Target, a DUF4168 domain-containing protein: MKKYLLAILFLWVGLNAQEKNDNLIINDLIVLTMPGQMIKSGQIEVSSEQMVRIMEEVQPLMHVNYQAKTNEAFGLEKHVQKLLRQGKSKEDVKAYLDQIAVIKREAIDIKIDAYKAFQAILTPEQWQKYLELSGAKSSQ

Starting nanobody, numbered sequentially along its chain: QVQLQESGGGLVQAGGSLRLSCVASGRLSSDYVMVWFRQAPGKERKFVAAIFDGKAVYAESVKGRFTISRDNAKNTVHLQMNSLKPEDTAVYYCHSYNDLLMEMYWGKGTQVTVSS

In silico complex, binder last:
Amino acid sequence: MKKYLLAILFLWVGLNAQEKNDNLIINDLIVLTMPGQMIKSGQIEVSSEQMVRIMEEVQPLMHVNYQAKTNEAFGLEKHVQKLLRQGKSKEDVKAYLDQIAVIKREAIDIKIDAYKAFQAILTPEQWQKYLELSGAKSSQ
Amino acid sequence: QVQLQESGGGLVQAGGSLRLSCVASGRLSSDYVMVWFRQAPGKERKFVAAIFDGKAVYAESVKGRFTISRDNAKNTVHLQMNSLKPEDTAVYYCHSYNDLLMEMYWGKGTQVTVSS
Repeated sequence: MKKYLLAILFLWVGLNAQEKNDNLIINDLIVLTMPGQMIKSGQIEVSSEQMVRIMEEVQPLMHVNYQAKTNEAFGLEKHVQKLLRQGKSKEDVKAYLDQIAVIKREAIDIKIDAYKAFQAILTPEQWQKYLELSGAKSSQ
Repeated sequence: QVQLQESGGGLVQAGGSLRLSCVASGRLSSDYVMVWFRQAPGKERKFVAAIFDGKAVYAESVKGRFTISRDNAKNTVHLQMNSLKPEDTAVYYCHSYNDLLMEMYWGKGTQVTVSS
């Protein structure tokens, strides 16, 4: 039986901002599992000082800055779709496409910044354990 | 869809106390991380406190003065703010997320103003 046939799709609890991210290219290339889940499960033990730094330096990059970029790009993509439905050509929407590309690159940069910030907070031993746990999720 | 609504903000003198509440319109499981952020005028949103799996984490600037608590049965998170200082003046945002479900929510914020 395929795993996705048994999935309970509680993924859509909202109308707009709560889309599942499984199909985003950024999620396919760079995976950053939020440390709260690993700490909650006891898989990685971090100090109180490390946890504060994670919540101050890493979480805002993803939950404030990255989300702002993805929301901005999504808004522009909706606008492009509206213009295409009106019969506009690729040339007519080129400026919007170029802007979307810049914003998406900025989002990727923020995700990498969050990844490197998280790595910098952990000890080499903790980082290795994080990679092992994330590699199993990435291969799936 | 889940909506977060903050309440309990207001004007208070330095040294005073306020208790913020955040109520979710839908049921959030204990697997959601609940976070308070604050944003002073002209500044970026900054972490204040988080609670997950019964454990609380605080920014250094509020440790010992603020207490976060969660009532899962009422879908409510509280922030007890004691010994308030003028630098605590900000809009306080409730935030909730679950990375496995790829879900996150923000409240609209509640203003806290601490006068000297």

All structures and binding outcomes here are computed predictions, with no experiment behind them.

## Design 1

Is the Y58W/Y97V variant predicted to improve on the starting nanobody, the first baseline?

Result: No, it is a large step backward. In the baseline, the binder's Tyr97 in CDR3 rests against target Gln59 and His63, while its Tyr58 grazes target Val52. The variant cannot be placed confidently. Valine may be too short to replace the ring, but either mutation could be responsible.

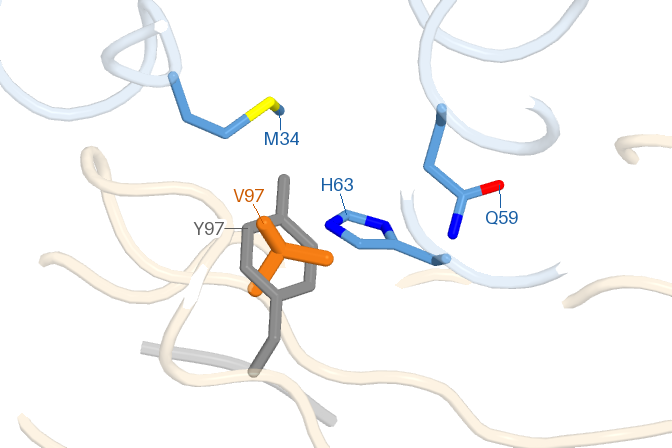
Y97V with target Met34, Gln59 and His63; old side chains are gray, new ones orange and target residues blue. In every panel, a dashed line is a polar contact in that particular model; a bond that most other predictions lack is treated as absent in the text.

## Design 2

True or false: S30G with M102G strengthens predicted binding.

Result: True, and this becomes the baseline. Binder position 30 still brushes target Lys40, and position 102 has no lasting contact before or after. The pose shifts, and the binder's Asp31 backbone gains a hydrogen bond to target Lys40. Glycine's flexibility may let the loops settle differently.

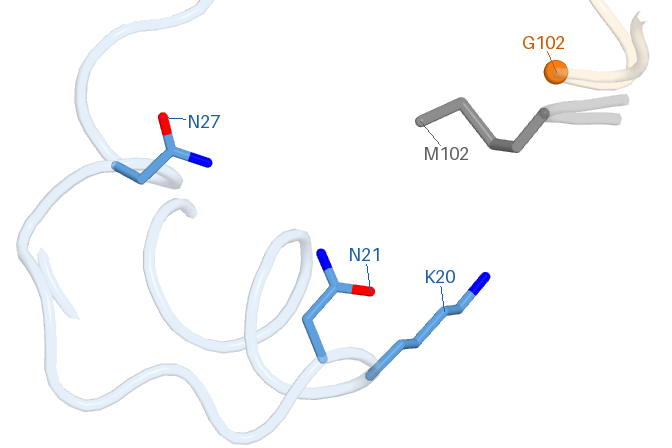
M102G with target Lys20, Asn21 and Asn27.

## Design 3

If the A50V/M104A variant were made, would it lose grip?

Result: Yes, its grip is predicted to loosen. The binder's Val50 presses on target Met55, which alanine only grazed, but its Ala104 keeps target His63 and no longer reaches Gln67. Packing on target Val52, Pro60 and Val64 also disappears, although binder Phe52 gains target Ile39.

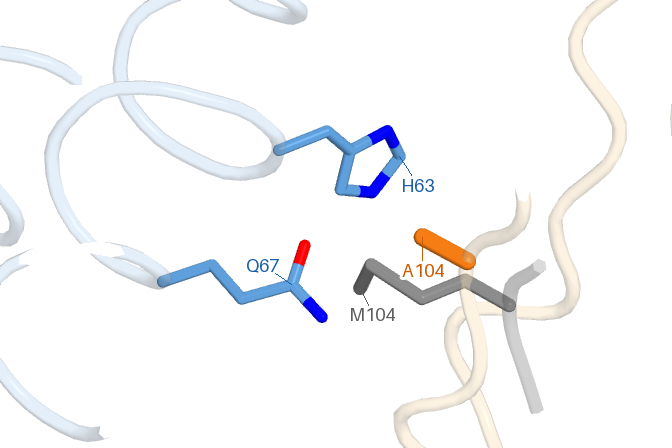
M104A with target His63 and Gln67.

## Design 4

Is A50V alone expected to give weaker binding than the baseline?

Result: Yes, weaker binding is predicted. Binder Val50 again meets target Met55, and the pose shifts. Despite gains elsewhere, the binder's Phe37, Arg45 and Val57 lose target Pro60, Val64 and Val52, respectively. These losses recur without M104A, suggesting that the bulkier valine pushes neighbouring surfaces out of alignment.

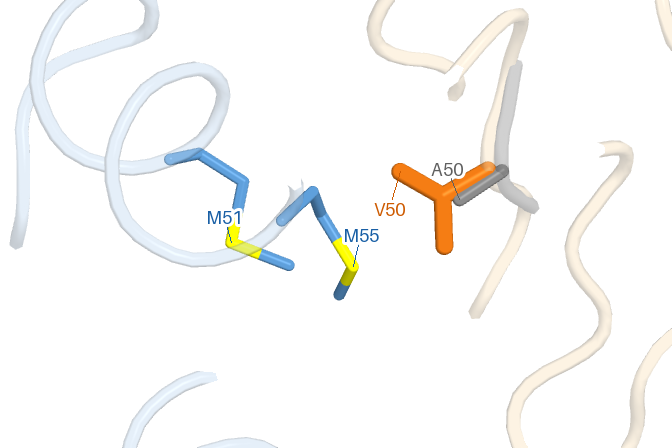
A50V with target Met51 and Met55, the old binder overlaid on the new pose.

## Design 5

Does D31R with Y58R help or hurt?

Result: It hurts predicted binding. The pose moves, and binder position 31 loses its backbone hydrogen bond to target Lys40, while position 58 still only skims target Val52. Repulsion between arginine and lysine is plausible, though the mutations are not tested separately.

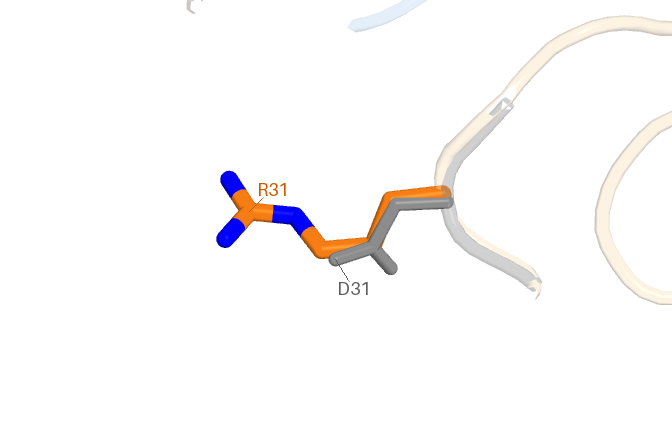
D31R, the old binder overlaid on the new pose, with no target residue close enough to draw.

## Design 6

Is D99P predicted to be affinity-enhancing, affinity-reducing or affinity-neutral?

Result: Affinity-reducing, as modelled. The binder's Asp99 lightly touches target Met34, Gly36 and Gln37. Proline settles against Gly36, but the hydrogen bond from binder Asp31 to target Lys40 is lost. Stiffening CDR3 may cost more than the new packing returns.

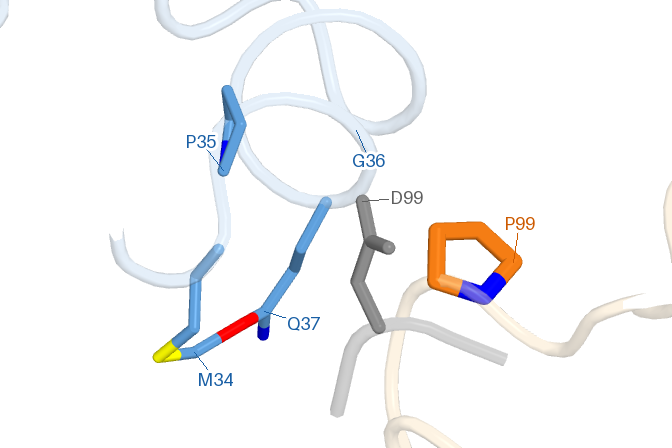
D99P with target Met34, Pro35, Gly36 and Gln37.

## Design 7

Is the D31Y/D99F variant an improvement over the baseline?

Result: No, predicted binding falls sharply. The binder's two aspartates sit by target Lys40 and the Met34 to Gln37 stretch, and with aromatic replacements no reliable pose emerges. Large rings may fit poorly beside this charge and these backbone groups.

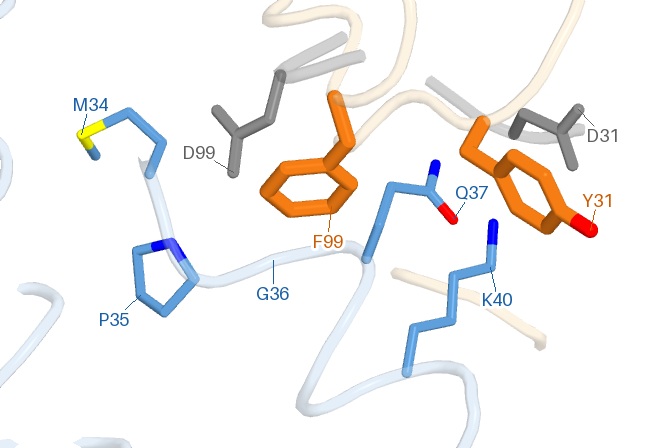
D99F and D31Y, overlaid on the earlier pose, with target Met34, Pro35, Gly36, Gln37 and Lys40.

## Design 8

True or false: G30S with L100P strengthens predicted binding.

Result: False; computed binding gets much weaker. Binder Leu100 lies against target Gln37 in the baseline, whereas binder Gly30 hardly touches the target. The variant has no dependable pose. Proline may distort CDR3, but the restored serine could also contribute.

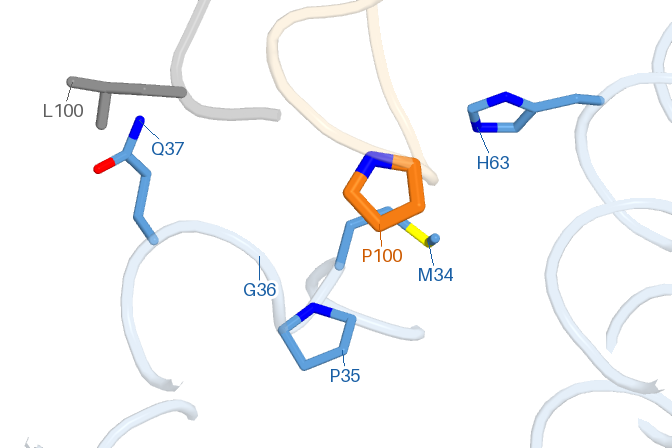
L100P, overlaid on the earlier pose, with target Met34, Pro35, Gly36, Gln37 and His63.

## Design 9

Would the Y97F/D99G variant lose grip on the target?

Result: Yes, its modelled grip loosens. In a shifted pose, binder Phe97 keeps target Gln59 and His63 and adds Met34 and Met55, while the binder's Gly99 backbone hydrogen-bonds to His63. However, binder Asp31 loses its bond to target Lys40, and binder Phe37 leaves target Pro60. These losses may outweigh the gains.

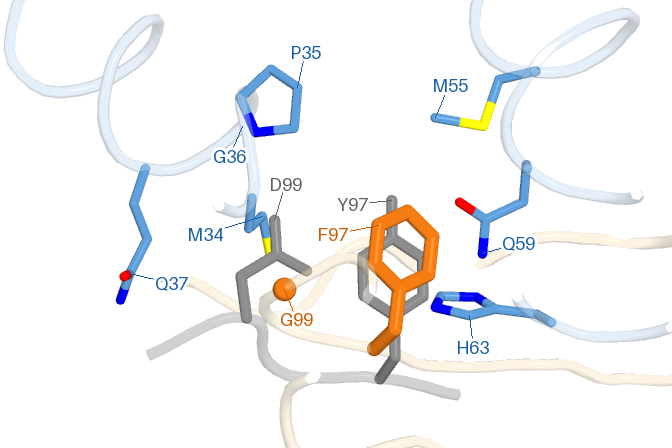
Y97F and D99G with target Met34, Pro35, Gly36, Gln37, Met55, Gln59 and His63.

## Design 10

Is the Y58I variant expected to bind less well than the baseline?

Result: No; better binding is predicted, and it becomes the baseline. Like tyrosine, isoleucine at this CDR2 position only grazes target Val52, and binder Trp106 loses its packing against target His63. The contacts do not explain the gain.

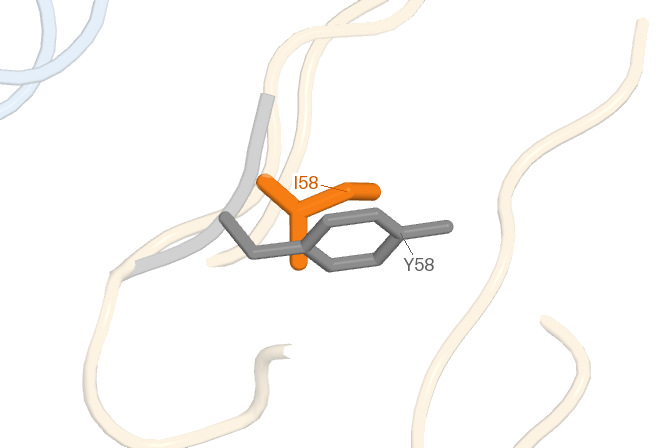
Y58I, with no target residue close enough to draw.

## Design 11

Does G30S with F52I help or hurt?

Result: Neither; predicted binding is about the same, so the baseline stays. Binder position 52 keeps target Met51 and trades Lys40 for Met55, while binder Ser30 brushes Lys40. Binder Val35 also gains Met55, and binder Asp99 bonds to the target's Gly36 backbone. Gains and losses appear to balance.

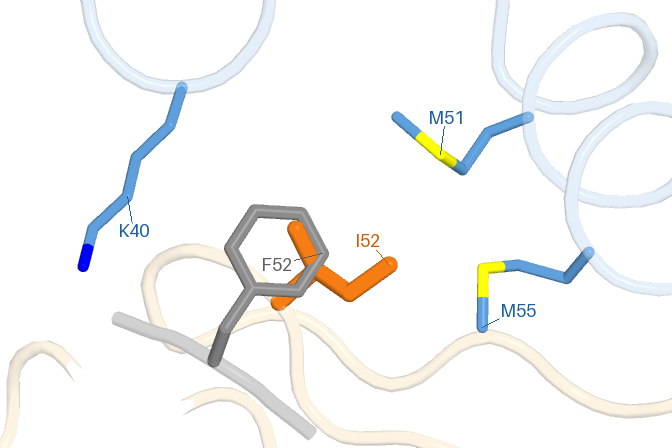
F52I with target Lys40, Met51 and Met55.

## Design 12

Is F52D predicted to be affinity-enhancing, affinity-reducing or affinity-neutral?

Result: Affinity-neutral by prediction, leaving the baseline unchanged. Binder Asp52 forms a salt bridge with target Lys40 but gives up the ring's contact with Met51. Binder Phe37 replaces Tyr97 against target Gln59. Charge pairing seems to compensate for lost hydrophobic packing.

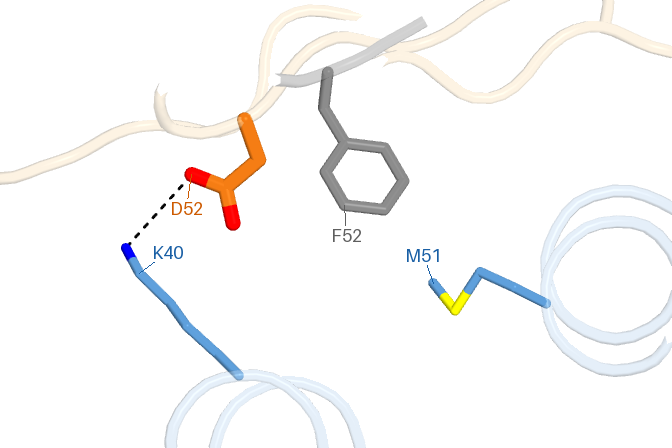
F52D with target Lys40 and Met51.

## Design 13

Does the D31N/Y97K variant improve on the baseline?

Result: No, predicted binding takes a large step backward. The binder loses a negative charge near target Lys40 and the ring that covers target Gln59 and His63. No trustworthy pose results, as in Design 1, which hints that the ring matters without isolating its effect.

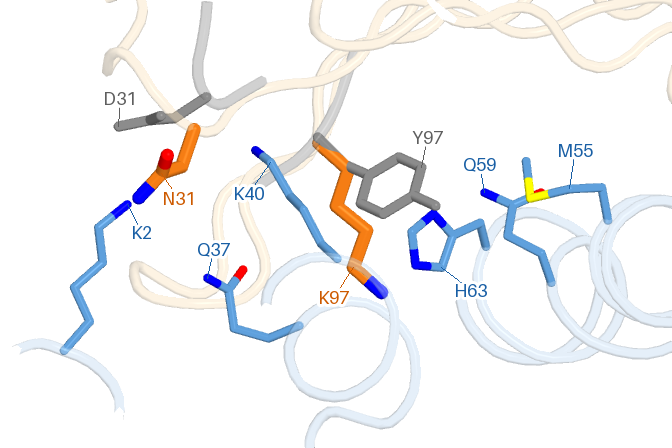
Y97K and D31N, overlaid on the earlier pose, with target Lys2, Gln37, Lys40, Met55, Gln59 and His63.

## Design 14

True or false: D53L with D99S strengthens modelled binding.

Result: False; binding is predicted to be far weaker. In the baseline, binder Asp53 just reaches target Lys40, and binder Asp99 skims target Gly36, Gln37 and His63. Such light contacts hardly explain why the variant cannot be placed reliably, though losing negative charge near Lys40 may contribute.

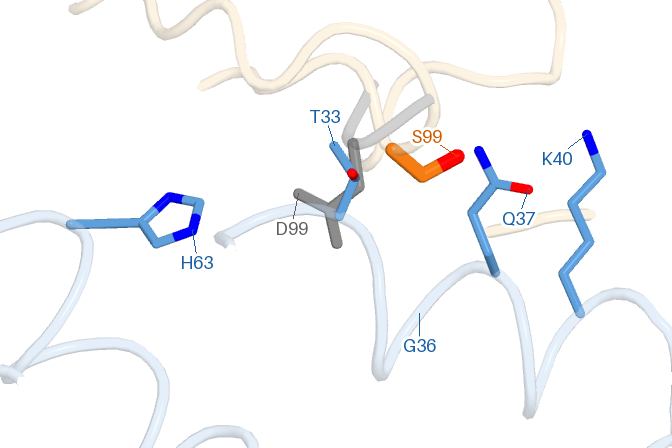
D99S with target Thr33, Gly36, Gln37, Lys40 and His63.

## Design 15

If the D31W/I58W variant were made, would it lose grip?

Result: Yes, its grip is expected to loosen greatly. Binder Trp31 keeps the backbone bond to target Lys40 and leans against it, and binder Asp99 gains contacts with target Pro35 and Gly36. But the pose shifts: the binder's Phe37 and Arg45 leave target Val64, and its Val57 leaves target Val52. The added bulk may unseat the binder.

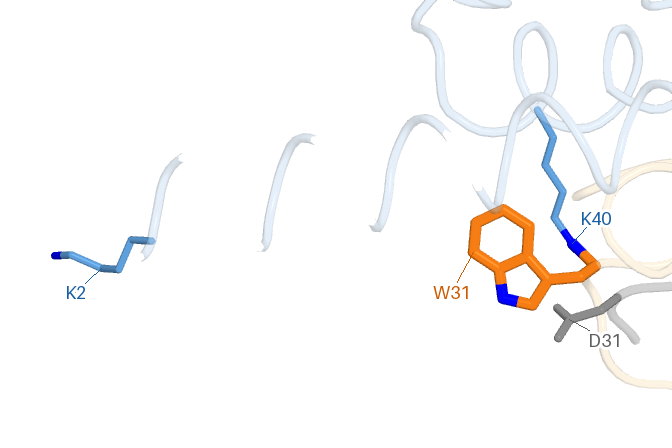
D31W with target Lys2 and Lys40.

## Design 16

Is F52D with D99E expected to give weaker binding than the baseline?

Result: No; better binding is predicted, making this the baseline. In a shifted pose, binder Asp52 again forms a salt bridge with target Lys40. Binder Glu99 lies against target Met34 and Gly36 and hydrogen-bonds to the backbone of Gly36 and Gln37, residues that aspartate only skimmed. Binder Leu100 also gains Met34. Since F52D alone is neutral, glutamate's longer reach probably makes the difference, though it may depend on Asp52.

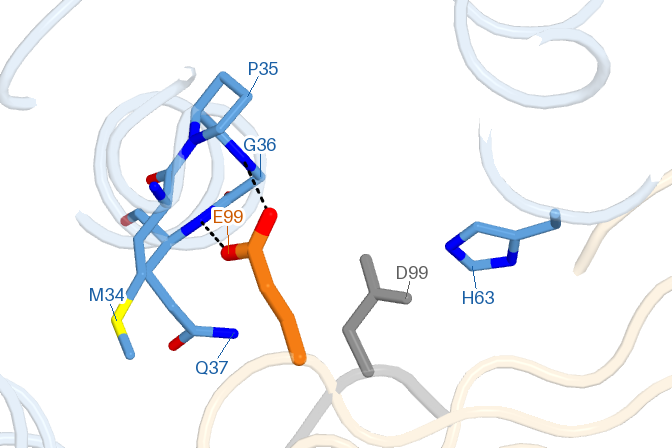
D99E with target Met34, Pro35, Gly36, Gln37 and His63.

## The overall best

Design 16 carries S30G, F52D, Y58I, D99E and M102G, and is predicted to bind far better than the starting nanobody.

Its sequence: QVQLQESGGGLVQAGGSLRLSCVASGRLSGDYVMVWFRQAPGKERKFVAAIDDGKAVIAESVKGRFTISRDNAKNTVHLQMNSLKPEDTAVYYCHSYNELLGEMYWGKGTQVTVSS

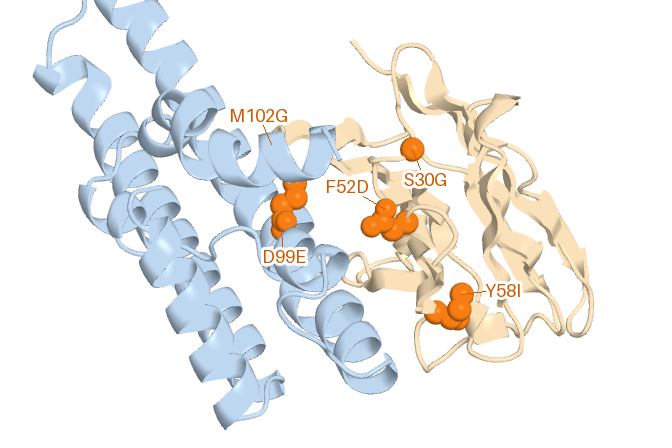
The final complex, with the target pale blue, the binder pale orange and side chains that differ from the start as orange spheres.

## What does this target want from a binder?

The predictions favor broad, largely hydrophobic and aromatic packing on the target's helical surface from Met51 to Gln67. The binder supplies it through framework residues Phe37, Arg45, Phe47 and Trp106, together with Val57, His95, Tyr97 and Met104. They also favor an acidic pair on the binder: Asp52 facing target Lys40, and Glu99, long enough to reach the backbone of target Gly36 and Gln37, with binder Leu100 packed alongside. Glycines at binder positions 30 and 102, taken together, and isoleucine at 58 are favored despite little direct contact.

The predictions argue against valine in place of the binder's small Ala50 and against proline at 99. With less certainty, because the mutations come in pairs, they also discourage replacing binder Asp31 or Asp53, removing the ring at 97, and placing proline at 100 or tryptophan at 58.